Biochemist: The target is a DUF6455 domain-containing protein from Shimia, possibly just one domain of it.

Target sequence: MPDIAKMKRHASLVDTAAARLGIDLEEQALSGALRFDEISDAVLKCMSCTNPDDCAHWLSRNEPVAESPPVYCRNKSLMRRLKEVPA

Starting minibinder: SRERREILAIIFIAAYVALVYGDKPEAVFALPIDDNKYYVLVRNTNGSYFLFAYDEKTDELRILASDKRELLSLGKKDPDIKELIDLFDIYNLQ

This is the structural model for those sequences.
Amino acid sequence: MPDIAKMKRHASLVDTAAARLGIDLEEQALSGALRFDEISDAVLKCMSCTNPDDCAHWLSRNEPVAESPPVYCRNKSLMRRLKEVPA
Amino acid sequence: SRERREILAIIFIAAYVALVYGDKPEAVFALPIDDNKYYVLVRNTNGSYFLFAYDEKTDELRILASDKRELLSLGKKDPDIKELIDLFDIYNLQ
């Protein structure tokens, strides 16, 4: 049985990290800029991250939209691509 | 907020389908049916469908339908499932 709590946590981390960068993942998927299989891949990559507590701490701060994710983020390339796509 | 929780359910379920079934989600929609409960419909690139009932409070995830015939049959009986099917068809440009 897969670890549901871990999957749920990392789905939240991916979504919140995207939002901190100014990216609405659902809107990107509905517009066609992002495939749903890319979203699922992003969550699975995030589950391999060795720094989820640091990421969660970064996301818990009430700060303005960031320019880049933490350097350890396994989804840097995806986030960078999505930031370049206007809403 | 409820909208944010709905988005998280979509993201989580897409990952679940990929991990557990090895499928590639093509479209995913969620419909809130109660304060903590969602129907989530997934269509995969191979043409398969899953309809899940997800309870956010207990993390319980159940398959209600695993093919189109079963899904459409449930839609005749449950107006929330019917609504989800109709929304799904709109976004897939049938």

Structural biologist: Every structure and every effect on binding here is computed from a model of the interface, not measured.

Biochemist: How does replacing I11M, V28F and Y54V together in the binder change affinity?

Structural biologist: It probably lowers it, so the starting design remains the baseline. In the binder's first helix, M11 keeps isoleucine's contacts with target A11, D15 and I39 and adds V14, L25 and V43. On the strands, F28 still meets target F36, while V54 loses a faint touch on target K8. Elsewhere, binder P25 loses its backbone hydrogen bond to target D37. That may matter, but no single replacement can be blamed.

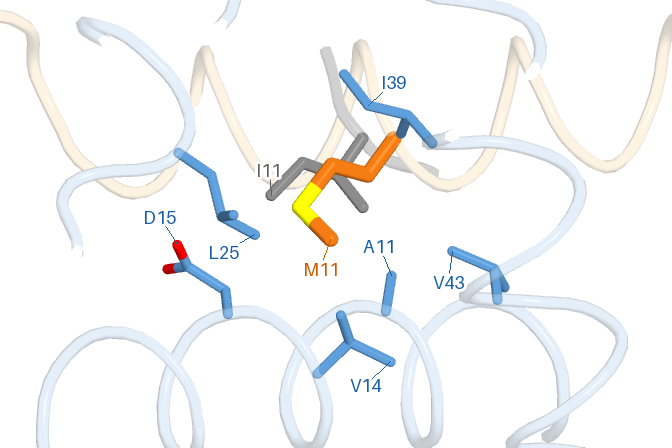
I11M beside target A11, V14, D15, L25, I39 and V43, with the old side chain gray, the new one orange and target residues blue. Dashes in these pictures mark polar contacts in a single prediction; only those that persist from model to model count as bonds in the text.

Biochemist: Is A15Y bad news for binding?

Structural biologist: Yes, the predicted loss is large. This helix alanine rests against target V43, and with tyrosine the model cannot place the binder reliably. I infer that there is too little room for a ring.

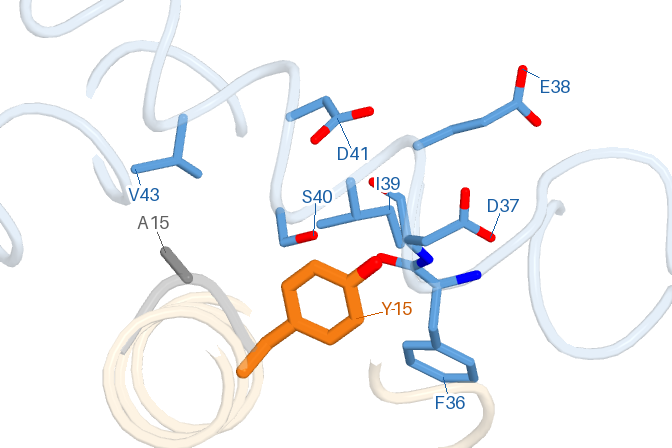
A15Y laid onto the earlier design's pose, near target I39, S40 and V43.

Biochemist: Any binding benefit from L8M?

Structural biologist: None, it is a predicted liability. Leucine in the first helix lies against target S12 and D15. Methionine keeps both and adds target A11, so the contacts don't explain the decline.

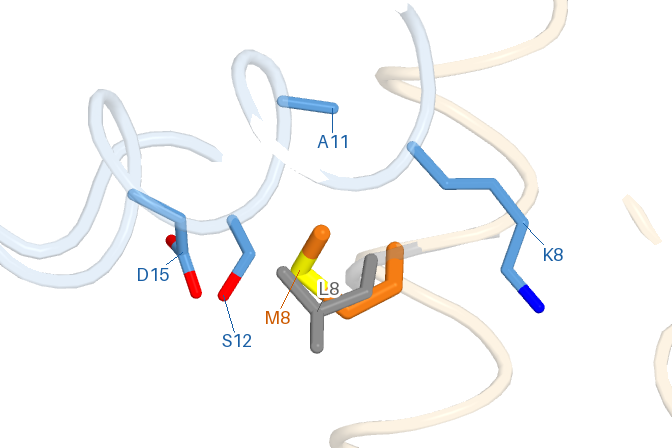
L8M with target K8, A11, S12 and D15.

Biochemist: Would E56R help or hurt the interaction?

Structural biologist: Hurt, according to the model. This loop position keeps its backbone hydrogen bond to target K8, but a positive side chain may be less welcome near that lysine than a negative one. Binder Y16 also loses target P2, while binder P25 gains target F36.

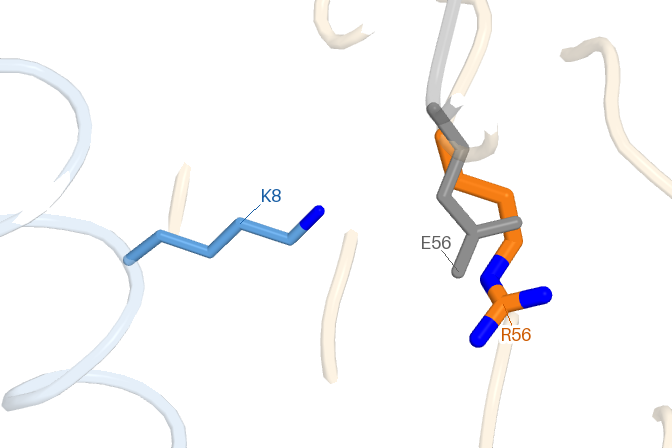
E56R beside target K8.

Biochemist: Say whether the variant with L8S, I11Y and K24E hurts or helps binding.

Structural biologist: It hurts badly in the prediction. Serine only grazes target S12 and D15, which leucine covered. Y11 gives up target A11, though it reaches L25 and hydrogen-bonds to the backbone of E26. In the loop, lysine lay against target D37, whereas the like-charged glutamate hardly meets it. Lost packing and mismatched charge could both contribute.

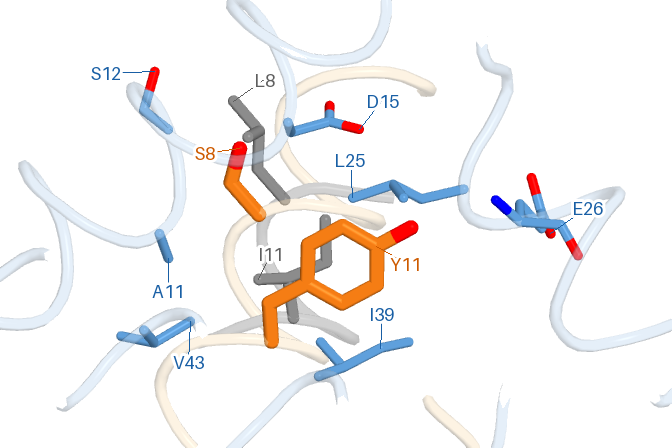
I11Y and L8S with target A11, S12, D15, L25, E26 and I39.

Biochemist: Does L19M strengthen the binder's hold?

Structural biologist: No, predicted binding stays roughly where it was, so leucine stays. Both side chains reach from the first helix to target M7 and L44, and methionine also touches M47. Either seems to satisfy this hydrophobic patch.

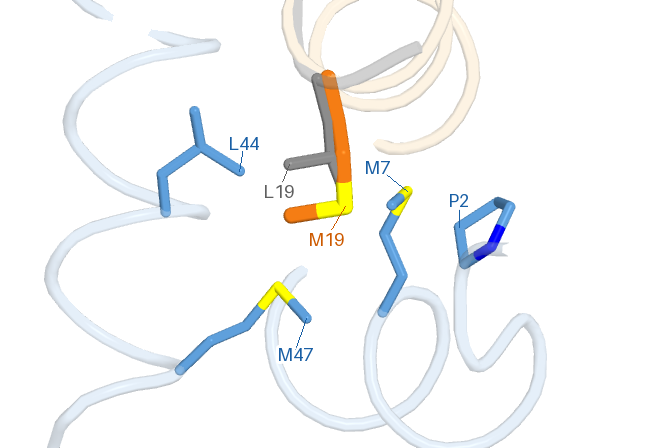
L19M with target P2, M7, L44 and M47.

Biochemist: What does I7M do to affinity?

Structural biologist: It probably raises it, and this variant becomes the baseline. Isoleucine in the first helix contacts target E26, and methionine keeps that while extending to target L25. The longer, flexible chain plausibly buries hydrophobic surface that isoleucine cannot reach.

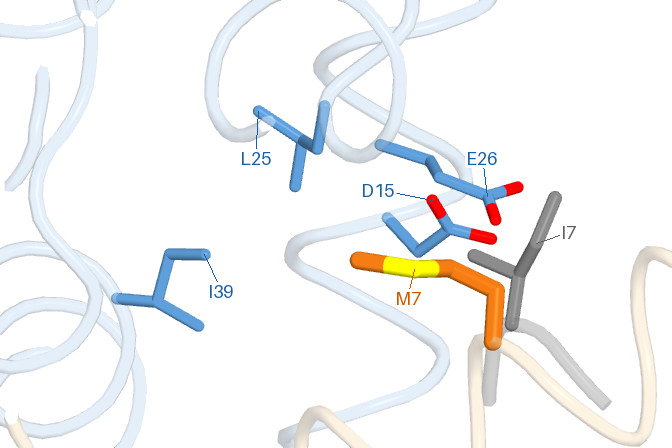
I7M with target D15, L25, E26 and I39.

Biochemist: Is E3R bad news for the interaction?

Structural biologist: Neither good nor bad in the model, and it isn't kept. Near the start of the helix, binder E3 sits close to the like charge of target E26. Arginine removes that pairing but only brushes E26, so this position seems peripheral.

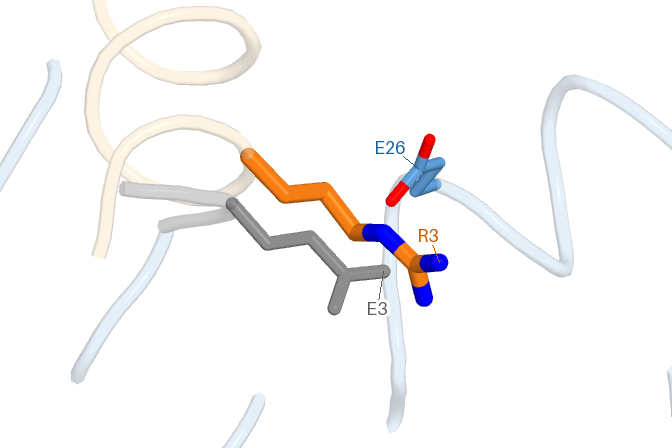
E3R near target E26.

Biochemist: Any benefit from V28M?

Structural biologist: Yes, a predicted benefit, and it joins the baseline. Both residues lean on target F36 from the binder's first strand, but methionine may mould itself better to the ring. Binder A14 also gains contact with target S40.

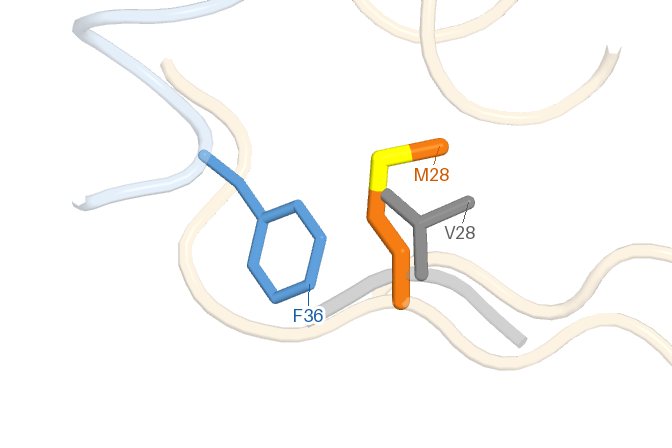
V28M against target F36.

Biochemist: Would A15N help or hurt?

Structural biologist: Hurt, and the computed drop is large. Alanine's contact with target V43 gives way to a complex with no trustworthy arrangement, as with tyrosine. Both are larger and carry a polar group, which suggests a tight site suited to a small, nonpolar residue.

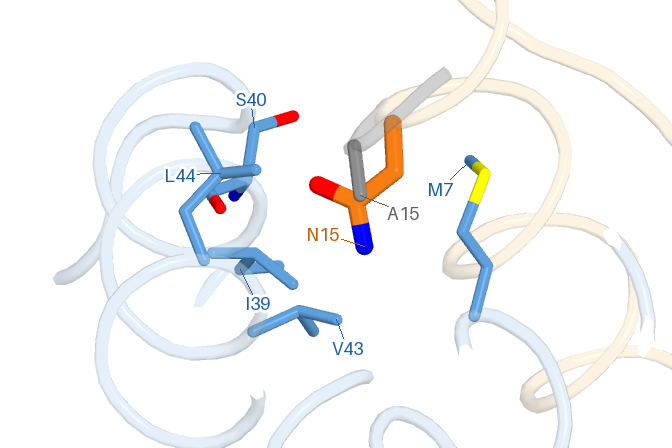
A15N with target M7, I39, S40, V43 and L44.

Biochemist: Tell me whether A18L with K24R hurts or helps.

Structural biologist: The pair is predicted to help, and both enter the baseline. On the helix, alanine scarcely reaches target S40 and L44, while leucine settles against them. In the loop, lysine by now only skims target D37, whereas arginine forms salt bridges with D37 and D41, despite the nearby positive charge of target R35. Binder A14 also gains a backbone hydrogen bond to target S40, as binder P25 loses touch with it. Either replacement could account for the gain.

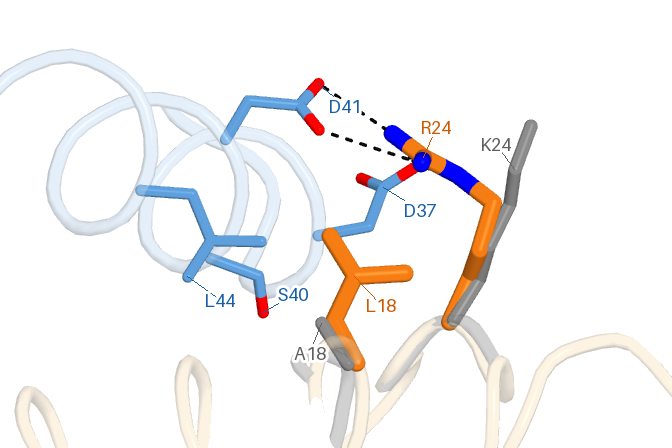
A18L and K24R with target D37, S40, D41 and L44.

Biochemist: Does M28W strengthen the hold on the target?

Structural biologist: No, modelled binding gets much weaker. Tryptophan contacts target F36 just as methionine does, so the contacts alone give no reason. A rigid, bulky ring may fit poorly here. That is consistent with the earlier F28 variant, although it carried other replacements.

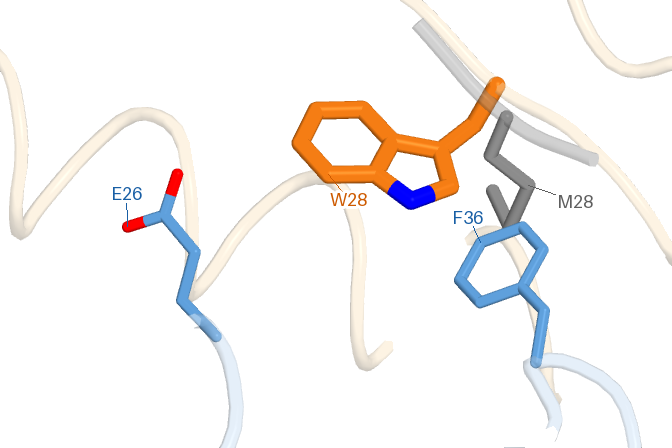
M28W with target E26 and F36.

Biochemist: How does E3S change affinity?

Structural biologist: It probably leaves it unchanged, so the baseline stands. In this baseline, binder E3 has no lasting contact with the target, and serine adds a hydrogen bond to target E26. A bond that is presumably exposed to water may be worth little, and arginine made no real difference here either.

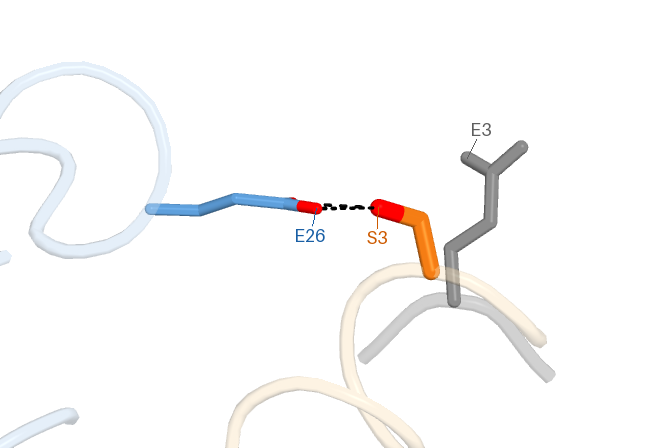
E3S near target E26.

Biochemist: Are E6R, I11L and F12V together bad news for binding?

Structural biologist: No, the prediction is good news, and all three are carried forward. They lie in the first helix. E6 had no stable partner, while R6 makes a salt bridge with target E26. L11 keeps target A11, D15 and I39 and adds V43. The smaller V12 keeps target M7 and trades I4 for K8. Elsewhere, binder E56 picks up a backbone hydrogen bond to target K8, and binder D59 meets target A5. Charge pairing and a better fit may both help, but their shares can't be separated.

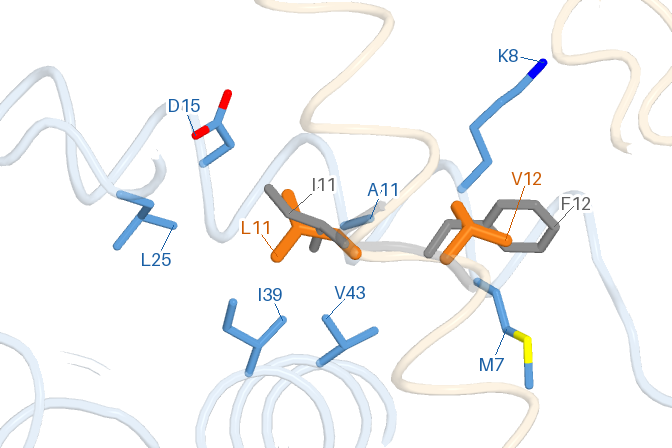
I11L and F12V with target M7, K8, A11, D15, I39 and V43.

Biochemist: Any binding benefit from A14P?

Structural biologist: None, it is a severe predicted liability. Proline keeps alanine's backbone hydrogen bond to target S40 but loses its packing there. Binder L11, P25 and D59 also let go of target V43, F36 and A5, respectively. Proline lacks the amide hydrogen a helix needs, so it likely distorts the main binding helix.

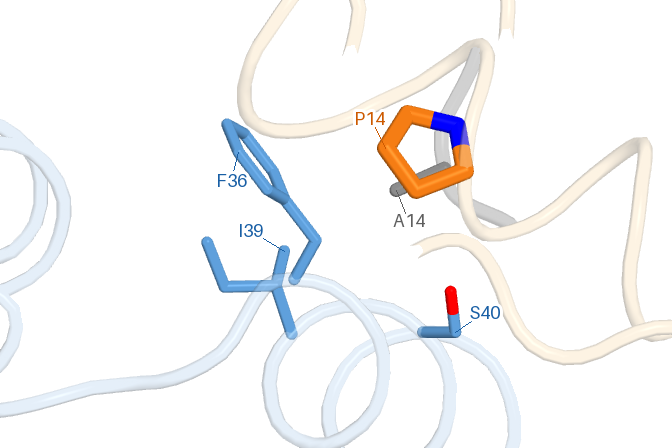
A14P with target F36, I39 and S40.

Biochemist: Would K82Q with D89V help or hurt?

Structural biologist: Neither, really, in the model, and they aren't kept. Both positions are in the binder's third helix and make no persistent contact with the target before or after, which probably explains the indifference.

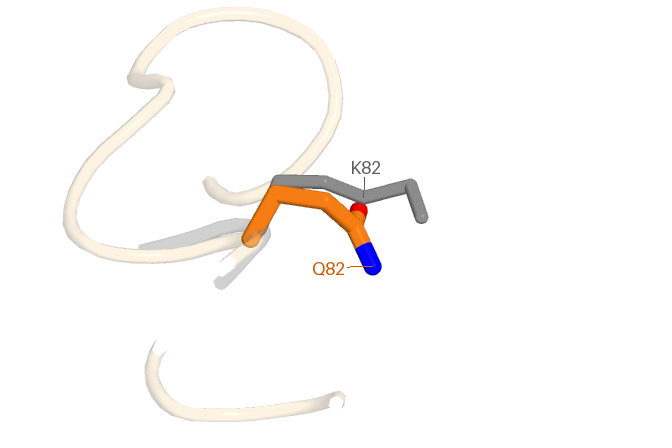
K82Q, with no target residue close enough to be drawn.

Biochemist: Which design comes out best overall?

Structural biologist: The one carrying E6R, I7M, I11L, F12V, A18L, K24R and V28M. It is predicted to bind far better than the start, with a confidently modelled interface.

Its sequence: SRERRRMLAILVIAAYVLLVYGDRPEAMFALPIDDNKYYVLVRNTNGSYFLFAYDEKTDELRILASDKRELLSLGKKDPDIKELIDLFDIYNLQ

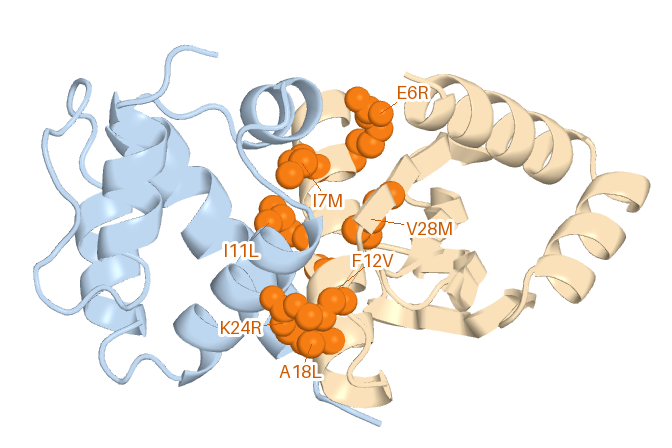
The whole final complex, with the target pale blue, the binder pale orange and side chains that differ from the start as orange spheres.

Biochemist: What does this target want from a binder?

Structural biologist: The predictions favor an unbroken helix with a mostly aliphatic face. Binder M7 reaches target L25, L8 lies on A11 and S12, L11 meets I39 and V43, and L18 and L19 cover L44. Binder V12 and Y16 contact target M7, while I10 and a flexible M28 sit against target F36. Alanine is favored at binder positions 14 and 15, facing target S40 and V43.

Around that core, the favored design pairs opposite charges: binder R4 with target D15, R6 with E26, R24 with D37 and D41, and D59 with K8. Support for R6, L11, V12, L18 and R24 comes only from combined replacements.

The predictions disfavor larger, polar side chains at binder position 15, proline at 14, tryptophan at 28, methionine at 8 and arginine at 56. The replacements tried at 3, 19, 82 and 89 make little difference, and an extra contact alone does not ensure better predicted binding.